Side-chain swaps in an antibody Fv against a phage protein

The target is a phage tail assembly chaperone-like domain-containing protein.

Target sequence: MFASKSTRGFYDAEIHGVSLIPDDAIEISAEYHAELLAGESEGKIITWRDDGLPVLVDPPPPSDEVLAAVERAWRDQRLSETDGVVARHRDEQEEGSEATLAARQYSELQAYRRALRNWPESGEFPLIDHRPAAPPWLAEQTQ

Starting Fv, with heavy (HC) and light (LC) chains each numbered sequentially: VH: QVQLVQSGAEVKKPGSSVKVSCKASGGTFTDNFIHWVRQAPGQGLEWIGRIDPYDDFINYNQKFKGRATITADKSTSTAYMELSSLRSEDTAVYYCARGDFDVDDLLDYWGQGTLVTVSS VL: QIQLTQSPSSLSASVGDRVTITCSASSSVEDVYWYQQKPGKAPKAWIYYSDKLASGVPSRFSGSGSGTDYTLTISSLQPEDFATYYCQQYQYLPNTFGGGTKVEIK

Backbone model:
Amino acid sequence: MFASKSTRGFYDAEIHGVSLIPDDAIEISAEYHAELLAGESEGKIITWRDDGLPVLVDPPPPSDEVLAAVERAWRDQRLSETDGVVARHRDEQEEGSEATLAARQYSELQAYRRALRNWPESGEFPLIDHRPAAPPWLAEQTQ
Amino acid sequence: QVQLVQSGAEVKKPGSSVKVSCKASGGTFTDNFIHWVRQAPGQGLEWIGRIDPYDDFINYNQKFKGRATITADKSTSTAYMELSSLRSEDTAVYYCARGDFDVDDLLDYWGQGTLVTVSS
Amino acid sequence: QIQLTQSPSSLSASVGDRVTITCSASSSVEDVYWYQQKPGKAPKAWIYYSDKLASGVPSRFSGSGSGTDYTLTISSLQPEDFATYYCQQYQYLPNTFGGGTKVEIK
Repeated sequence: MFASKSTRGFYDAEIHGVSLIPDDAIEISAEYHAELLAGESEGKIITWRDDGLPVLVDPPPPSDEVLAAVERAWRDQRLSETDGVVARHRDEQEEGSEATLAARQYSELQAYRRALRNWPESGEFPLIDHRPAAPPWLAEQTQ
Repeated sequence: QVQLVQSGAEVKKPGSSVKVSCKASGGTFTDNFIHWVRQAPGQGLEWIGRIDPYDDFINYNQKFKGRATITADKSTSTAYMELSSLRSEDTAVYYCARGDFDVDDLLDYWGQGTLVTVSS
Repeated sequence: QIQLTQSPSSLSASVGDRVTITCSASSSVEDVYWYQQKPGKAPKAWIYYSDKLASGVPSRFSGSGSGTDYTLTISSLQPEDFATYYCQQYQYLPNTFGGGTKVEIK
């Protein structure tokens, strides 16, 4: 098995013929080639050293634009998951029914949802460690 | 620092409509309910309704069903209350007030009030 | 709808007196709010969650109660406490206010 830095490709003399293998190619084992492909399938990137050896490296960190998009999607999902809890509470108020949430729980939910709505304008955005925290009881209401 | 500024006094004839405005400043307009409350001369407070400016969710007091219309304009941070088919008993000061979501809709900031006089 | 009955509708008291105003709900609520209104002015939030003082409210004011019976108390009435006090329930729609209690200083 051969690896070429110039073409960033892998070649097999039995399949491609010797004349089709690039001049800069170096020989690698079939086991090493399989290791490279396995790492790539797990999200690593194949890159070539100056000596022509292909190696696995971690992908570069996401851009600021990607991080912001991820955090907006996270925020939208959290709002979507709680819309039903809000709608139920509103219906109970209009019907005069005994509410499922205590008044304090509803106040905490509204504060959480307001923090979510304003997350992109927060000074902490898009830092994942500073996401608005959900009320502890909320998980029981969204299942 | 939150401030609600209402439109000026109005004199109306029976059967007409009035539209009162309430411009909010000093906070995030979409983060709280805006309530409308009226007070007839020498009388108590009467709740008309509220709007959530975030999604235009509205609750009306059934007493005003079909006569009151509450709206909000996010672009100008202004809420409106329109009352139609006016009668002399609708003579009152009309207030807007902010319902603080953090304190279960406490009416913590009030506009200065708008006197609406209905007379022939 | 929940009706709130305030008592008394008006009272006259001397500076330094202890004043108690009651608010009775037609059915149980979790809490009430209290508002102070002076003549020609908009109401001000005064007490929330039945017993918590709004910002700037003097400590001579207190609130208590649960279920259907709530009170606002002024431990030592001052001249600036001349006002009308309203209770409010917010738990059920429509929101409702008590009829008010007018406090006058002798």

All structures and binding outcomes here are computational estimates, and none has been measured.

Due to HC N59F + LC L93E, the predicted interaction is neither reinforced nor undermined. HC F59 trades a hydrogen bond to target E94 for packing against target Q93 and E94, while LC E93 only grazes target Q93, where leucine packed. HC D31 loses its salt bridge to target R117, and HC D104 gains one to target R104. These changes may offset each other, and the starting design remains the baseline.

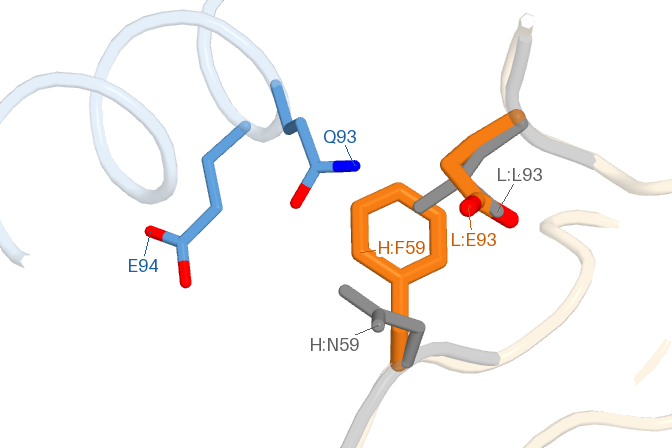
HC N59F + LC L93E near target Q93 and E94, with the old binder laid onto the new pose, old side chains gray, new ones orange and target residues blue. These views use one predicted model apiece and draw its polar contacts as dashes; the text goes by what most predictions agree on, which may be fewer bonds.

The HC D31H + LC L93Q mutant's modelled grip is looser than the baseline's. HC D31 lies against target R114, pairs with R117 and hydrogen-bonds to N118, while LC L93 rests on target Q93. The mutant cannot be placed reliably, but removing an acid beside two arginines is a plausible cost.

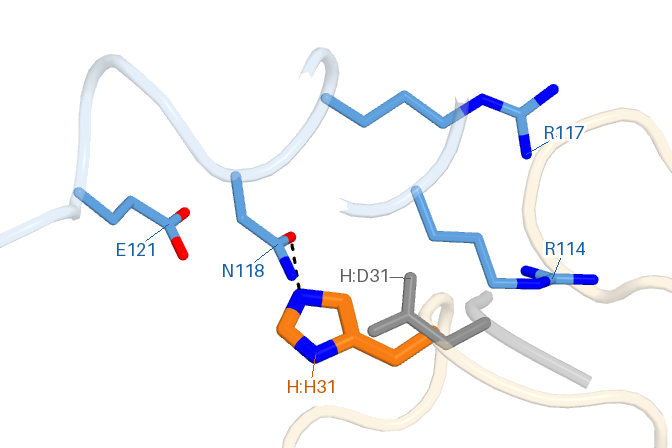
HC D31H with target R114, R117, N118 and E121.

When HC Y54N + HC D55S + HC F101N is introduced into the baseline, predicted binding weakens. The swaps remove the HC Y54 ring from target R117, the HC D55 charge from target R90 and the HC F101 ring from target Q110. Small neutral side chains probably replace these poorly, though the new pose is too uncertain to tell.

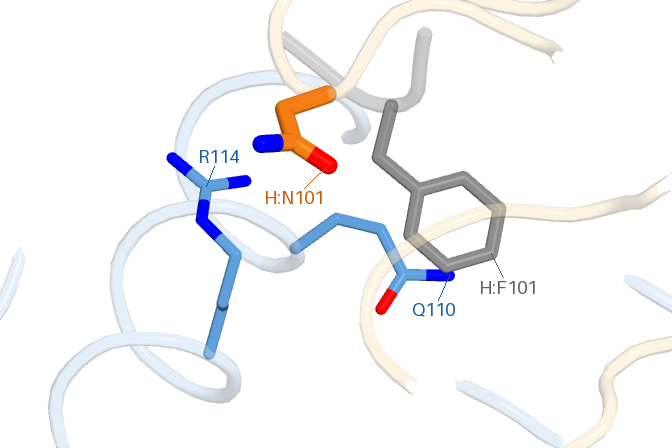
HC F101N, laid onto the earlier pose, with target Q110 and R114.

Due to HC R50N + HC Y54E, the computed interaction is undermined. In the baseline, HC R50 hydrogen-bonds to target Q93, which the shorter asparagine may not reach. Glutamate at HC 54 could in principle pair with target R117, but no dependable pose supports this.

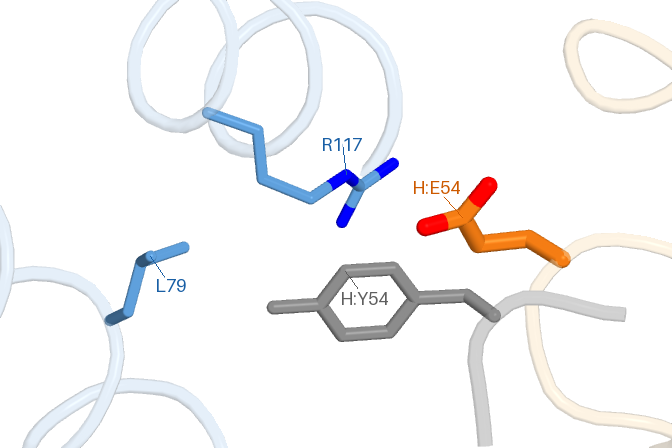
HC Y54E with target L79 and R117.

The HC D31W + HC Y54Q + LC L93Q mutant's grip is predicted to be looser than before. Both HC swaps replace partners of target R117, and the LC swap replaces the leucine against target Q93. The new contacts are unresolved, but the arginine may favor an acid and a flat ring in their original places.

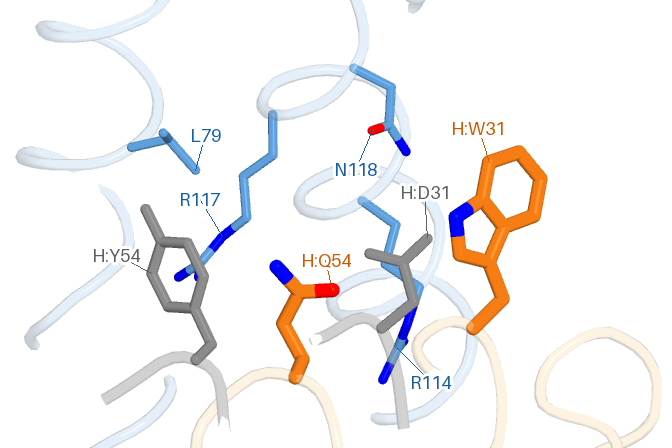
HC D31W + HC Y54Q with target L79, R114, R117 and N118.

When HC Y54R + HC D102K + LC Y92F enters the baseline, modelled binding is weakened. LC Y92 has no lasting contact, whereas HC Y54 meets target R117 and HC D102 forms a salt bridge with target R114. Positive charges facing these arginines may be repelled, although the mutant has no trustworthy pose.

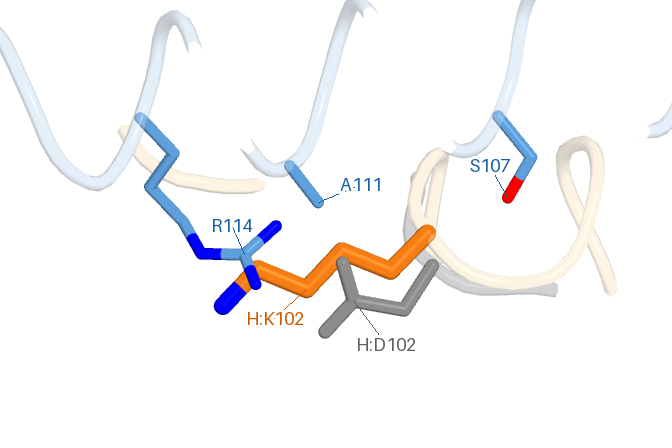
HC D102K, laid onto the earlier pose, with target S107, A111 and R114.

With HC V103I + LC N95L, the predicted interaction is undisturbed. HC 103 only brushes target S107 with either side chain, and LC 95 makes no stable contact before or after. The added hydrophobic surface apparently finds little to cover, and the baseline is still the starting design.

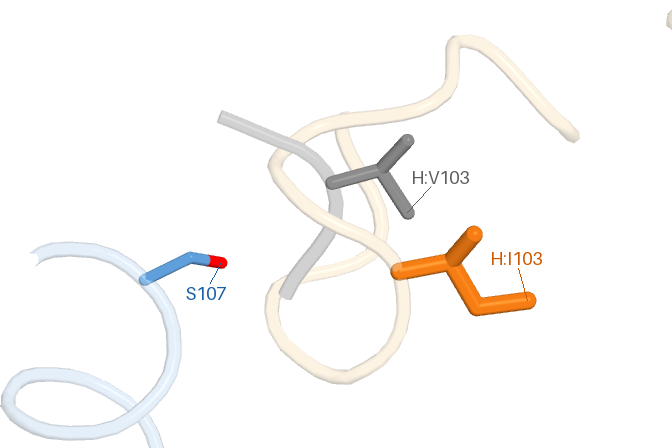
HC V103I with target S107.

The HC F57Y + HC D102E mutant's computed grip is tighter than before. HC Y57 keeps the ring against target R90 and adds packing and a hydrogen bond to target E94, whose carboxylate suits a hydroxyl donor. HC E102 gives up the salt bridge to target R114 and merely skims S107. Tyrosine seems the likelier contributor, though neither swap is tested alone. Both enter the baseline.

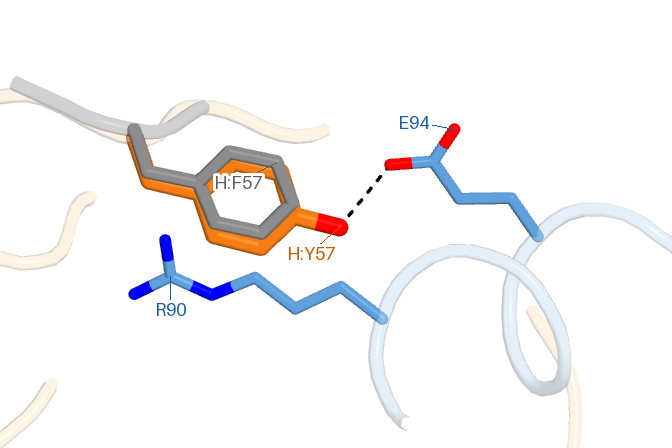
HC F57Y with target R90 and E94.

When HC D31K + HC N59T + LC L93F is introduced, predicted binding is greatly weakened. In the baseline, HC D31 pairs with target R117, HC N59 lightly touches target E94, and LC L93 packs against that glutamate. No reliable pose emerges, but reversing the charge beside target R114 and R117 is a likely liability.

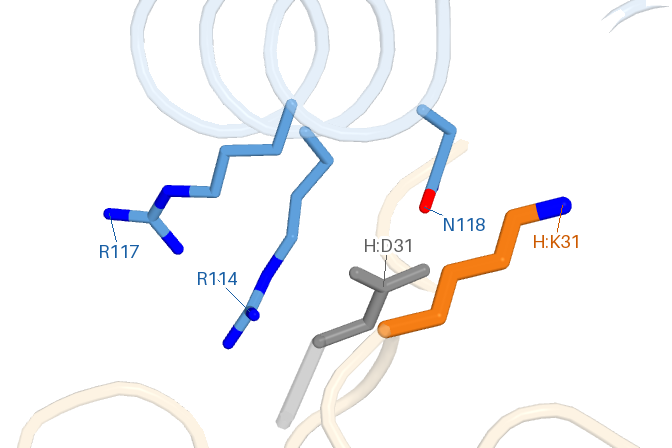
HC D31K with target R114, R117 and N118.

Due to HC D31Y + LC Y92D, the modelled interaction is undermined. HC Y31 packs against target R114 and N118, hydrogen-bonding to both (to R114 through its own backbone), and HC D104 gains a hydrogen bond to target S107. However, the salt bridge to target R117 disappears, as does LC Y92's packing on target G96. These losses appear to outweigh the new contacts.

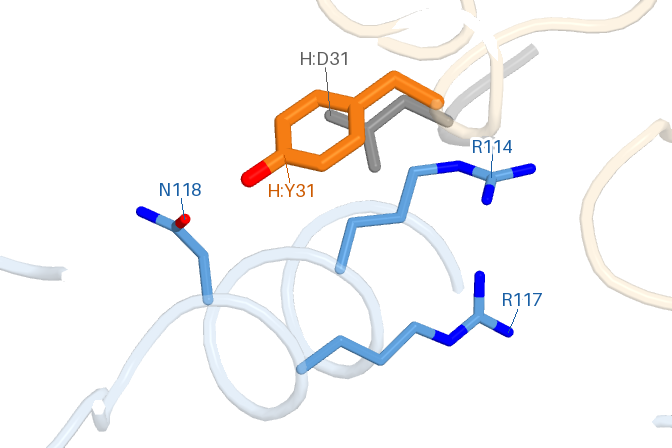
HC D31Y with target R114, R117 and N118.

The HC T28R + HC Y57W + HC N59H mutant's expected grip is far looser than the baseline's. HC T28 and HC N59 have only marginal contact with target N118 and E94, respectively, while HC Y57 engages target R90 and E94. Tryptophan lacks the hydroxyl and may be too bulky, but the uncertain pose leaves the cause open.

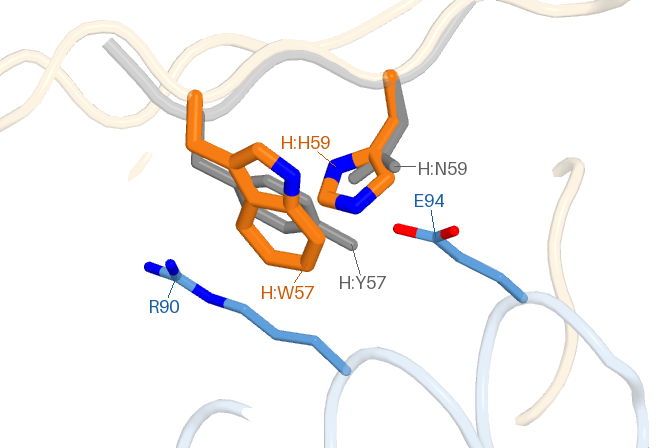
HC Y57W + HC N59H, laid onto the earlier pose, with target R90 and E94.

When HC E102D + LC Q91Y + LC L93I is introduced into the baseline, predicted binding improves. HC D102 restores the salt bridge to target R114. Where LC Q91 scarcely reached target Q93, tyrosine packs against target H89, E92, Q93 and A99. It also hydrogen-bonds through its backbone to target Q93, and to the main chain of target S97 and A99. LC I93 keeps the contact with target E94 and adds packing and a backbone-to-backbone hydrogen bond with Q93. A polar-tipped ring seems well suited to this junction of helix and loop, although the three swaps share the credit. All are carried forward.

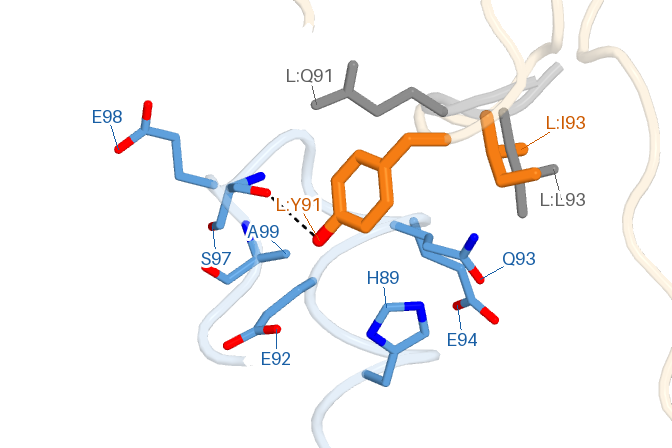
LC Q91Y + LC L93I with target H89, E92, Q93, E94, S97, E98 and A99.

Due to HC Y57R + HC F101W + LC Y90Q, the computed interaction is severely undermined. In the baseline, HC F101 only grazes target S107, Q110 and R114, as LC Y90 does target Q93. Arginine at HC 57 removes a well-engaged ring and may be repelled by target R90 despite the nearby E94. Without a credible pose, this remains an inference.

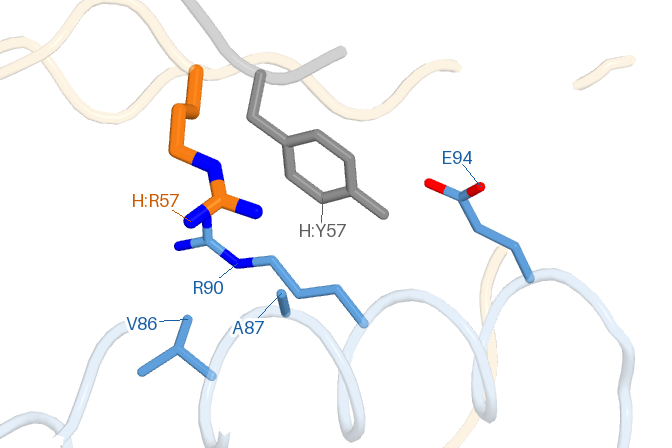
HC Y57R with target V86, A87, R90 and E94.

The HC F33D + HC D105G mutant's predicted grip is tighter than before, and both swaps are kept. Neither position contacts the target steadily, before or after. Elsewhere, HC D31 gains a hydrogen bond to target N118, the HC F101 backbone bonds to target R114, and HC D104 packs against target Y106. Lost are the HC N59 hydrogen bond to target E94, the HC D102 salt bridge to target R114 and the LC I93 backbone bond to target Q93. The binder's loops may settle differently, but the contacts do not clearly explain the gain.

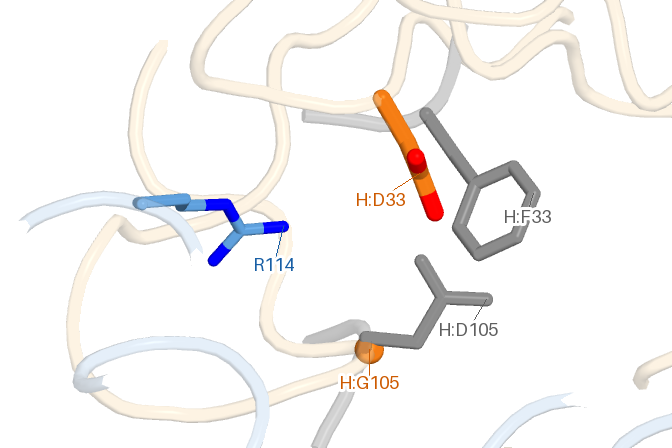
HC F33D + HC D105G with target R114.

The best design carries HC F33D + HC F57Y + HC D105G + LC Q91Y + LC L93I. It is predicted to bind far better than the start, with moderate confidence in its modelled interface.

Final sequence: VH: QVQLVQSGAEVKKPGSSVKVSCKASGGTFTDNDIHWVRQAPGQGLEWIGRIDPYDDYINYNQKFKGRATITADKSTSTAYMELSSLRSEDTAVYYCARGDFDVDGLLDYWGQGTLVTVSS VL: QIQLTQSPSSLSASVGDRVTITCSASSSVEDVYWYQQKPGKAPKAWIYYSDKLASGVPSRFSGSGSGTDYTLTISSLQPEDFATYYCQQYYYIPNTFGGGTKVEIK

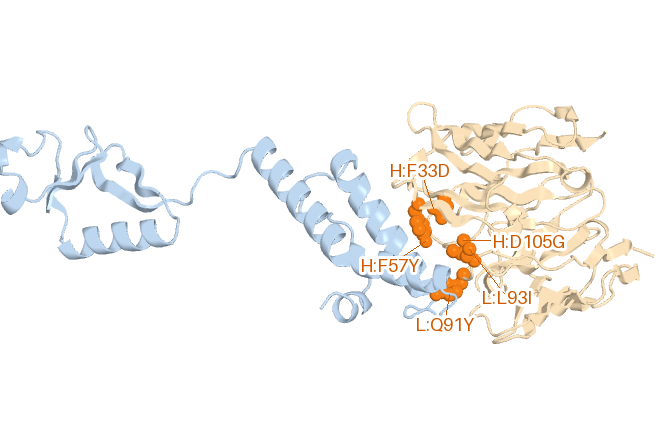
The whole final complex, with the target pale blue, the binder pale orange and side chains that differ from the start as orange spheres.

The predictions favor tyrosines that both pack and hydrogen-bond, at HC 57 against target R90 and E94 and at LC 91 along the target stretch from H89 to A99. Beside them, aliphatic LC I93 covers target Q93 and E94, and LC Y92 rests on target G96. The target's arginines favor acids and rings, with HC D52 and HC D55 at R90, HC D31 at R114 and HC Y54 at R117. HC D104, LC E30, LC Y49 and LC Y90 meet the target segment from A102 to S107. Away from direct contact, HC D33 and HC G105 are favored as a pair.

The predictions argue against positive charge at HC 31, 54, 57 or 102, tryptophan at HC 57, and replacing HC D31 or HC Y54. Because every mutant combines swaps, each preference for a single position is an inference.